# Fitting a minibinder to a YdhG-like protein

How can a small protein cover greasy side chains without stranding the polar groups beside them? The site on this YdhG-like domain-containing protein from Lactobacillaceae mixes tryptophans and nonpolar strand residues with loops rich in lysine and arginine. Burying the former releases ordered water, while burying charges without partners is costly.

Target sequence: MAKFETLAAFLDSIPGPTNRQKLTDLIAWIPTQFPQLELRIAWNQPMFTDHGTFIIGFSAAKNHIAVAVEDFTLEHFRETISAAGYASTKRLFQMRWDQEWSQSLLKQLIAFNITDKQGVDAFWRKA

Starting binder, a three-helix design of 64 residues: QPTREEVDRELEEILSKLTPEQRRQFLAQFEERLKQFGPMGPEDLFFIMYFVLANLGLDVLPFQ

The predicted pose of the binder on its target:
Amino acid sequence: MAKFETLAAFLDSIPGPTNRQKLTDLIAWIPTQFPQLELRIAWNQPMFTDHGTFIIGFSAAKNHIAVAVEDFTLEHFRETISAAGYASTKRLFQMRWDQEWSQSLLKQLIAFNITDKQGVDAFWRKA
Amino acid sequence: QPTREEVDRELEEILSKLTPEQRRQFLAQFEERLKQFGPMGPEDLFFIMYFVLANLGLDVLPFQ
């Protein structure tokens, strides 16, 4: 697997220009809503941090965008995620390429993590 | 915080649900990330497991 050290390299790896554009648009939209977040490539995946702590991360799968928000937040929002029409796994939720990604849901998840993690200086929450 | 034992158990459960070809693909990507990014704690390993499953289209609900 190629190492992706830049956002452009990650996006270029996505097959299909429609899917590539959808994830490109999503990643560009987040800073317009939350300009304090820093985009980083960690573990070959794009993710946003706030003061060095993880807020939200993305992967492109064949049939969906996989989204990580940490277990605590995923559990807190499972019913909201389901009501928005997205399936979830143990640690991720999935936005299929044929679905619209929900600005309202993403704003809620990101805002929740920003607020809840204000005092967290490690990359991940401590249990 | 997950323990290393929980990580090992989760990895075994994931592998048990994959075909031999899927296991090869999963392990190749998982090991590649381990080599690229150095030592990691249990939470990092869970993150990587599930993002590798997602990359391969294998992230299914039976792991809840």

All structures and binding effects here are computed, not measured. Each step mutates the binder and compares it with the baseline, the best design so far.

## Step 1: D44Y and A54I

The predicted effect of D44Y with A54I on binding is unfavorable, so the baseline stays. In binder helix 3, Asp44 lies against target Trp43 and hydrogen-bonds to target Trp124, while Ala54 grazes target His64, Ala66 and their neighbors. Both replacements are bulkier and may crowd the interface, but the variant has no reliable docked structure to confirm this.

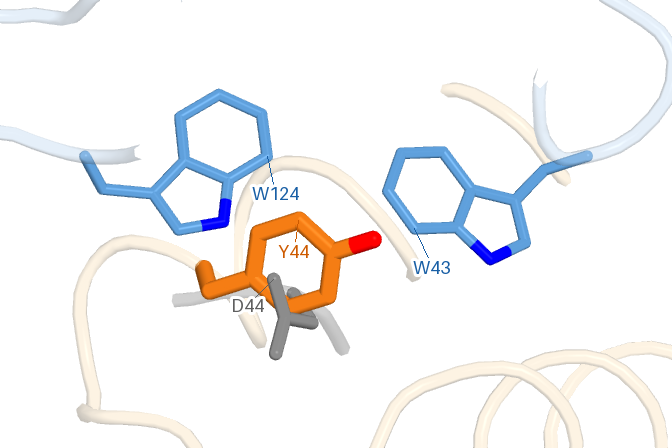
D44Y beside target Trp43 and Trp124, with the old side chain gray, the new one orange and target residues blue. Only one of the repeated predictions is pictured each time, with dashes for its possible hydrogen bonds; the text counts only contacts that most of the models share.

## Step 2: F47V and Y50Q

Versus the baseline, the F47V/Y50Q variant is probably the weaker binder, and is dropped. In helix 3, binder Phe47 covers a nonpolar patch including target Trp43, Met47 and Trp124, and binder Tyr50 rests on target Arg91 and Leu92. The new complex is uncertain, but removing both rings plausibly sacrifices buried surface.

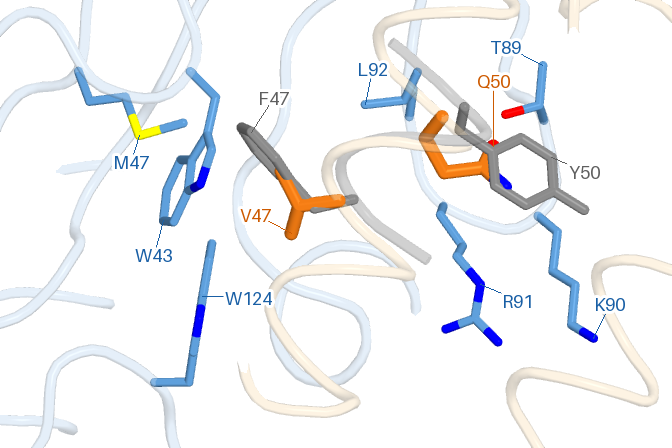
F47V and Y50Q with target Trp43, Met47, Arg91, Leu92 and Trp124.

## Step 3: A54K and V60I

The A54K/V60I variant should bind less tightly than the baseline, which stands. Binder Val60, in the tail after helix 3, only brushes target Thr89. Lysine at binder position 54 puts a long cation near target Lys62, possibly adding repulsion to crowding, although no dependable pose emerges.

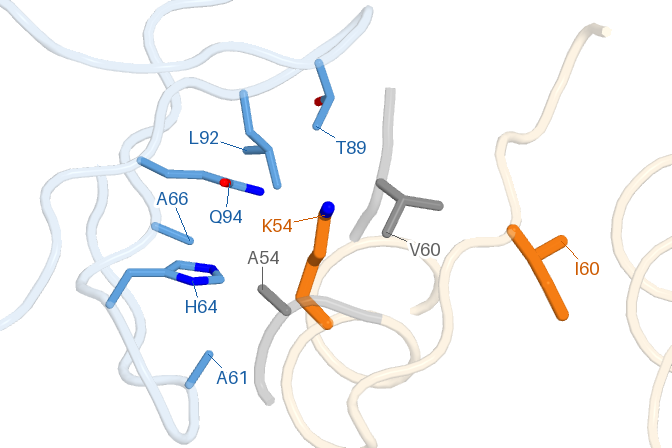
A54K and V60I near target Ala61, His64, Ala66 and Thr89.

## Step 4: E43Q, D44A, F47M and A54V

Together, E43Q, D44A, F47M and A54V are predicted to weaken binding, and the set is discarded. In helix 3, glutamine removes a negative charge near target Asp71, but alanine cannot keep the side-chain hydrogen bond to target Trp124. Methionine replaces a rigid ring and valine adds bulk. With the docking unresolved, these effects cannot be separated.

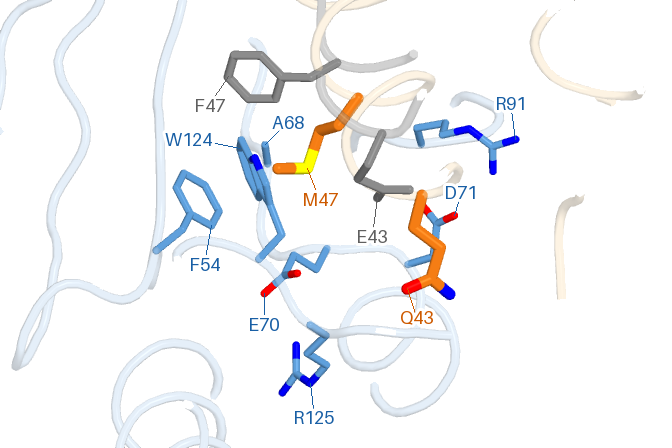
F47M and E43Q near target Ala68, Asp71, Arg91 and Trp124.

## Step 5: Y50H and L61I

The Y50H/L61I variant is expected to bind about as well as the baseline, which is retained. Like tyrosine, binder His50 lies on target Arg91 and Leu92, suggesting that a smaller flat ring can serve. Tail position 61 makes no lasting contact with either side chain. Target Thr89 trades binder Gln64 for binder Asp59 as a neighbor.

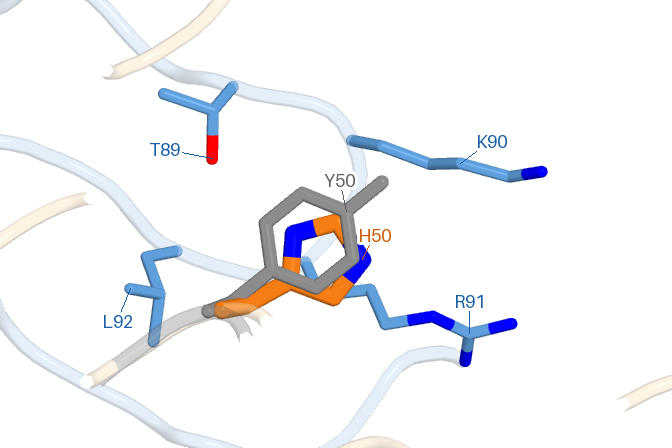
Y50H beside target Thr89, Lys90, Arg91 and Leu92.

## Step 6: E10I, R33A, F46Y and F51L

The computed effect of E10I, R33A, F46Y and F51L is unfavorable, and none is kept. The mutations remove the groups behind a helix 1 salt bridge to target Lys90 and a helix 2 hydrogen bond to the target's Trp43 backbone. In helix 3, they add a hydroxyl near target Arg91 and shrink a side chain covering target Gln45, Ser59 and Leu92. Any could matter, as the variant cannot be placed reliably.

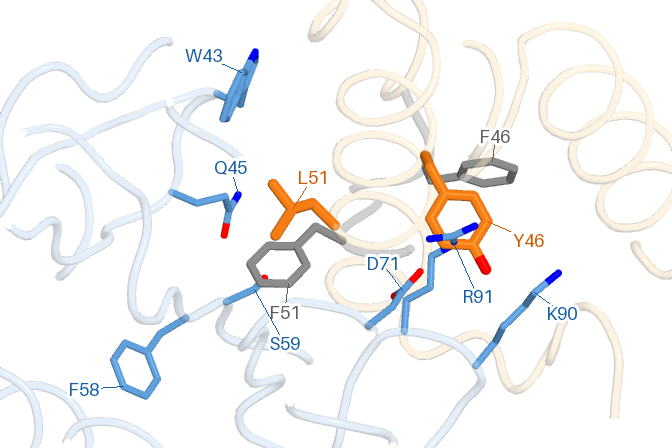
F51L and F46Y, with the variant laid onto the earlier pose, near target Gln45, Ser59 and Arg91.

## Step 7: Y50D and L61S

Y50D with L61S probably gives a weaker binder than the baseline, so the pair is dropped. Aspartate might seem a natural partner for target Arg91, but it offers little surface to target Leu92. Since binder Leu61 has no persistent target contact, the lost ring is the likelier cause, though the new binding mode is unclear.

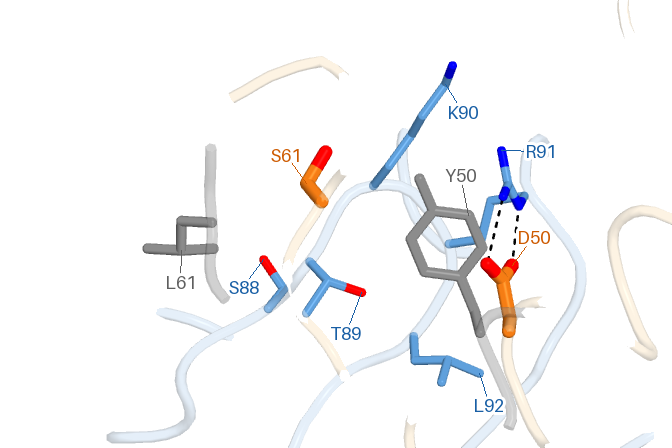
Y50D and L61S with target Thr89, Lys90, Arg91 and Leu92.

## Step 8: Q29L, E43Q, D44S and G57D

The Q29L/E43Q/D44S/G57D variant should bind far more tightly than the baseline, and replaces it. In helix 2, binder Leu29 gives target Met1 a nonpolar partner. Binder Gln43 sheds the charge near target Asp71 and hydrogen-bonds to the target's Arg125 backbone, while binder Ser44 keeps the bond to target Trp124 without a charge.

In the tail, binder Asp57 meets target Lys62 and hydrogen-bonds to its backbone, where glycine had no stable contact. Binder Gln64 also gains a bond to target Gln94. Better charge matching is a reasonable explanation, but the credit belongs to the set: E43Q also appeared in step 4.

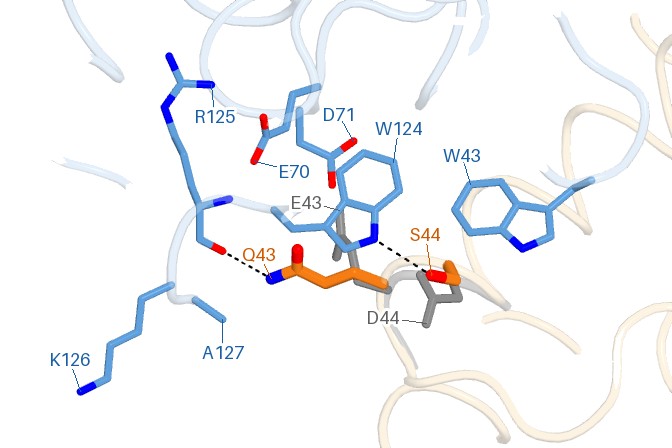
E43Q and D44S near target Trp43, Asp71, Trp124 and Arg125.

## Step 9: E10R, R33Q, F46V and Q64Y

E10R, R33Q, F46V and Q64Y have a strongly unfavorable predicted effect, leaving the baseline unchanged. Binder Glu10 forms salt bridges with target Lys90 and Arg91, which arginine would be expected to repel. The other mutations alter contacts with target Met1, Arg91 and Gln94, respectively. No trustworthy complex is available to apportion the loss.

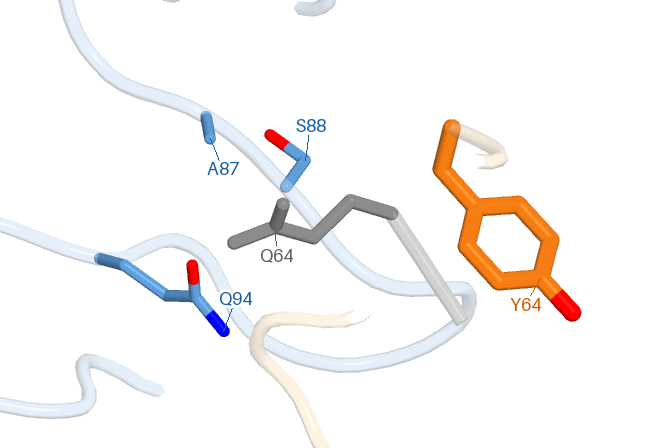
Q64Y, with the variant laid onto the earlier pose, near target Ala87, Ser88 and Gln94.

## Step 10: F47N and D57V

Versus the baseline, the F47N/D57V variant is probably a much weaker binder, and is set aside. Asparagine puts a small polar group where binder Phe47 now covers target Ala68, Leu92 and Trp124. Valine removes the carboxylate beside target Lys62. Both look like chemical mismatches, although the docking is too uncertain to tell.

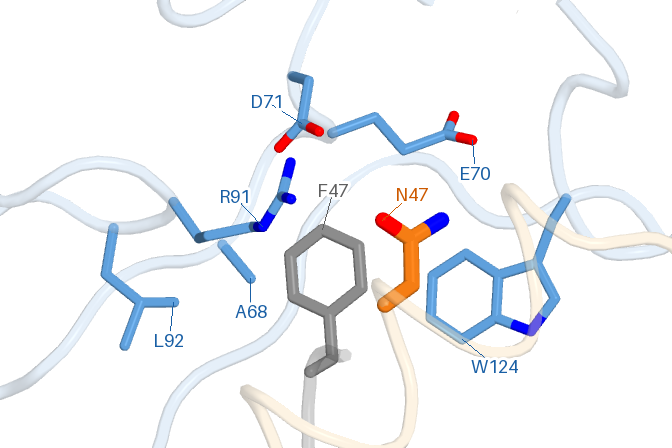
F47N among target Ala68, Glu70, Arg91, Leu92 and Trp124.

## Step 11: R33F and Q36R

The R33F/Q36R variant should bind far less tightly, so the baseline holds. In helix 2, binder Arg33 touches target Met1 and binder Gln36 skims target Lys3. A rigid ring may fit the first position poorly, and arginine at the second may repel the lysine, but the prediction yields no firm pose.

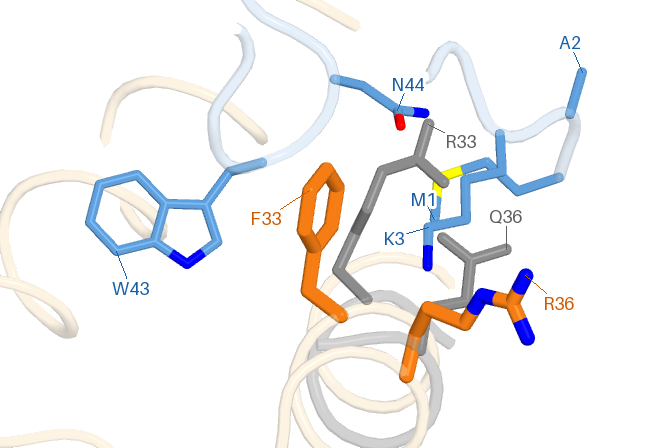
R33F and Q36R near target Met1, Lys3, Trp43 and Asn44.

## Step 12: E32T, F37L, Q43E and F47L

The modelled effect of E32T, F37L, Q43E and F47L is a large loss of binding, and all are discarded. Binder Glu32 has little contact to lose. The leucines, however, replace rings against target Trp43 and Trp124, and Q43E restores the negative charge near target Asp71. Reduced packing and repulsion are both plausible, with no reliable complex to distinguish them.

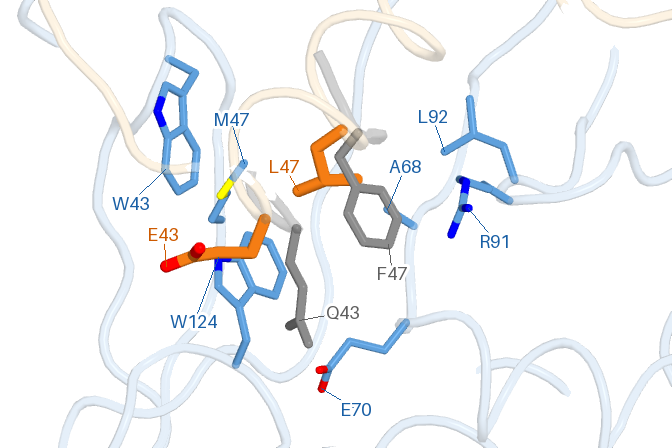
F47L and Q43E with target Trp43, Glu70, Arg91 and Trp124.

## Step 13: K17Q, F47M, A54V and D59E

The K17Q/F47M/A54V/D59E variant is probably weaker than the baseline, which remains. Helix 1 position 17 stays clear of the target. Binder Met47 keeps only target Trp124 of the ring's partners, while binder Val54 presses on target Ser59, Ala61 and Ala66.

Binder Glu59 retains hydrogen bonds to target His64 and Gln94, but loses the one its backbone made to Gln94. Binder Met40, Tyr50 and Phe51 each lose a contact too, suggesting that helix 3 sits differently.

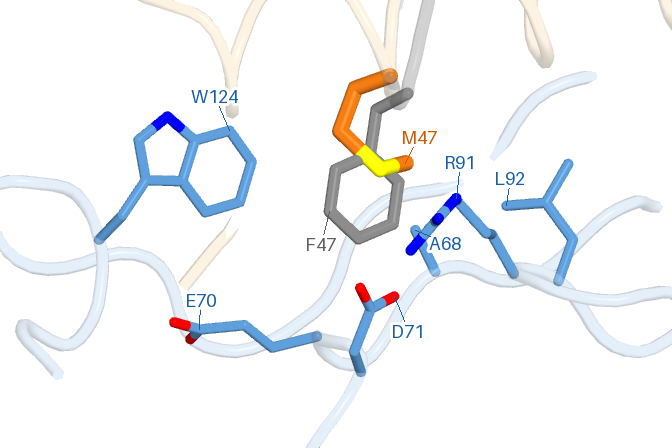
F47M near target Ala68, Arg91, Leu92 and Trp124.

## Step 14: L29A and M40V

The L29A/M40V variant should bind less tightly than the baseline, and is not kept. Binder Ala29 no longer reaches target Met1, and binder Val40, in the loop before helix 3, only grazes target Trp43. Binder Asn55 picks up a contact with target Met1, apparently too little to offset shortening two nonpolar side chains.

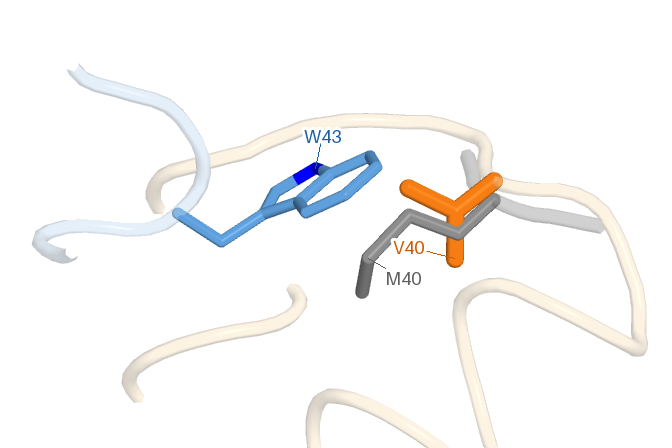
M40V beside target Trp43.

## Step 15: Y50S and D59H

The predicted effect of Y50S with D59H is strongly unfavorable, so the baseline stays. Binder Ser50 still touches target Arg91 and Leu92 but loses Thr89 and Lys90. Binder His59 lies against target His64 and Gln94 without aspartate's hydrogen bonds. Binder Gln64 also lets go of target Gln94, and binder Asp57 shifts from target Lys62 to Asn63. Proximity seems a poor substitute for this polar network.

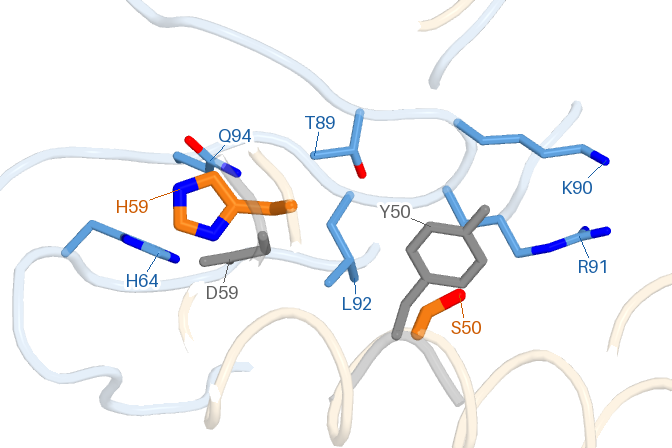
D59H and Y50S with target His64, Thr89, Arg91, Leu92 and Gln94.

## Step 16: F47M and I48M

Versus the baseline, the F47M/I48M variant is probably the stronger binder, and becomes the new baseline. Binder Met47 touches target Arg91 and Trp124, fewer partners than phenylalanine had, and binder Met48 meets target Trp43 as isoleucine did. The contacts therefore do not explain the gain. Two flexible side chains may settle better around the tryptophans, but F47M fared worse with other companions in steps 4 and 13, so context appears to matter.

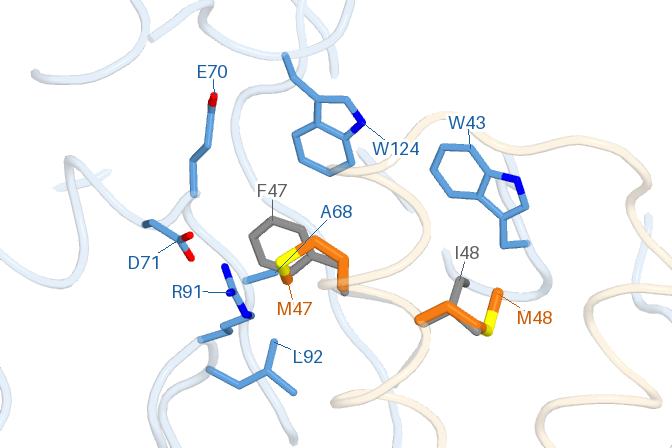
F47M and I48M near target Trp43, Arg91 and Trp124.

## Step 17: A54V and F63Y

The A54V/F63Y variant should bind far less tightly than the baseline, and is dropped. Binder Val54 again meets target Ser59, Ala61 and Ala66. In the tail, binder Tyr63 hydrogen-bonds to target Glu75 and contacts Arg78, Thr89 and Lys90, where phenylalanine made only glancing contact. Yet binder Tyr50 loses target Thr89, Lys90 and Leu92. The new contacts may come at the expense of helix 3's fit.

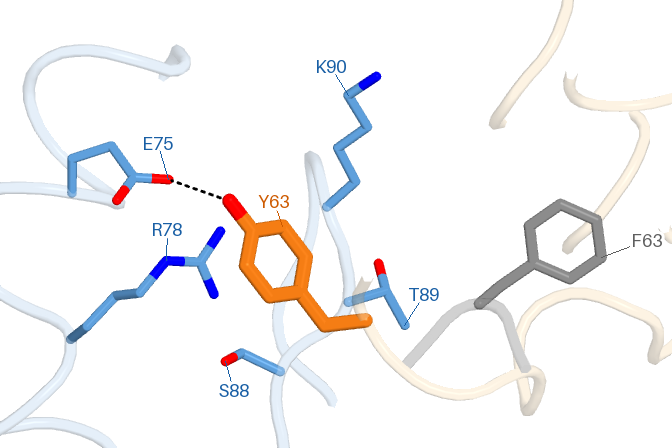
F63Y, with the old binder laid onto the new pose, near target Glu75, Arg78, Thr89 and Lys90.

## Step 18: E32I and R33Y

E32I with R33Y has a strongly unfavorable computed effect, and the baseline stands. Binder Glu32 now hydrogen-bonds to the target's Met1 backbone, which an isoleucine side chain cannot do. Binder Arg33 touches the target only lightly, yet every variant replacing it has fared worse. Each carried other mutations and lacked a dependable pose, so the arginine's role remains unclear.

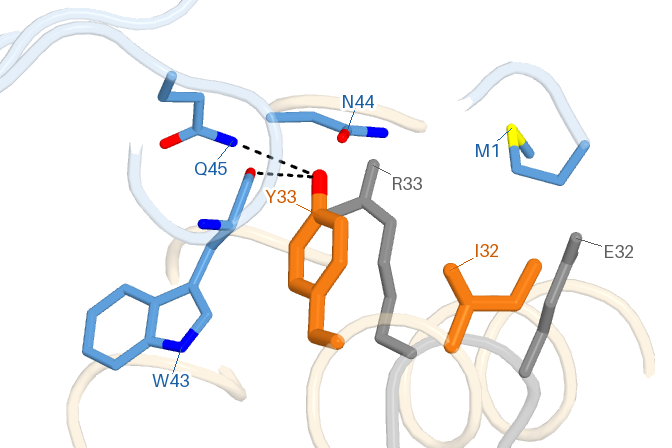
R33Y and E32I near target Met1, Trp43, Asn44 and Gln45.

## Step 19: V60L and F63Y

The V60L/F63Y variant is probably much weaker than the baseline, and is set aside. Binder position 60 has no sustained contact before or after. Binder Tyr63 rests on target Thr89 and Lys90, while binder Gln64 loses its bond to target Gln94. Shared with step 17, F63Y may disturb the tail's placement, though it is never tested alone.

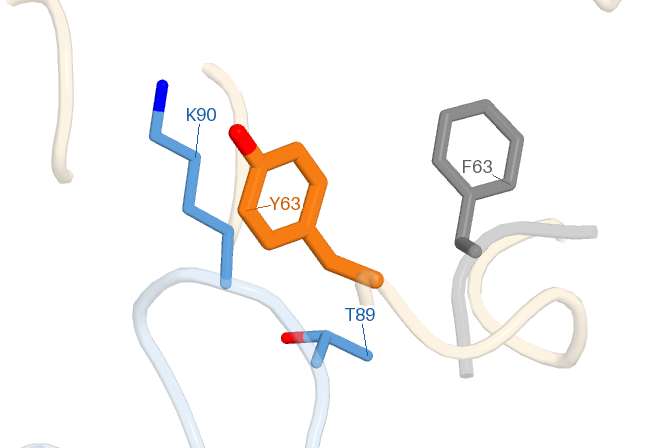
F63Y, with the old binder laid onto the new pose, beside target Thr89 and Lys90.

## The resulting design

The best design comes from step 16 and carries Q29L, E43Q, D44S, F47M, I48M and G57D. Its interface is modelled with confidence, and it is predicted to bind far better than the start.

Final sequence: QPTREEVDRELEEILSKLTPEQRRQFLALFEERLKQFGPMGPQSLFMMMYFVLANLDLDVLPFQ

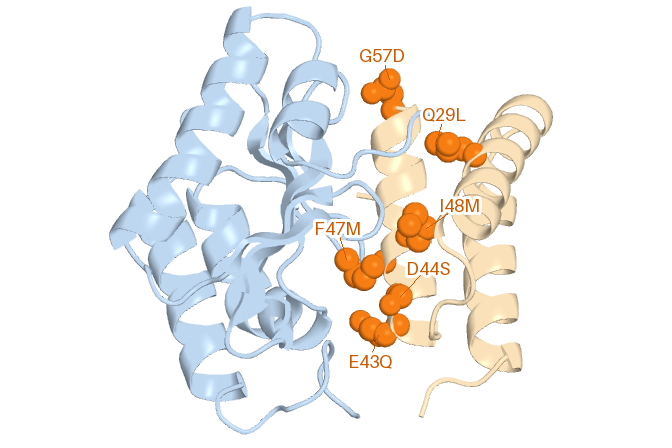
The final complex, with the target pale blue, the binder pale orange and side chains that differ from the start as orange spheres.

## What this target wants

The predictions favor a nonpolar center built on helix 3. Binder Phe37, Met40 and Met48 cover target Trp43, binder Met47 meets target Trp124, and binder Phe51 lies across the target's strands. A flat ring at binder position 50, tyrosine or histidine, suits target Arg91 and Leu92, and binder Leu29 suits target Met1.

Around this center, they favor matched polarity: neutral hydrogen-bonding residues at binder positions 43 and 44, glutamate at 10 facing target Lys90 and Arg91, aspartate at 57 by target Lys62, and aspartate at 59 bonding to target His64 and Gln94.

They disfavor enlarging binder Ala54, replacing binder Arg33, placing tyrosine at 63, shortening the central nonpolar side chains, and setting like charges together. Because the mutations came in groups, these preferences are inferences about combinations rather than established effects of single residues.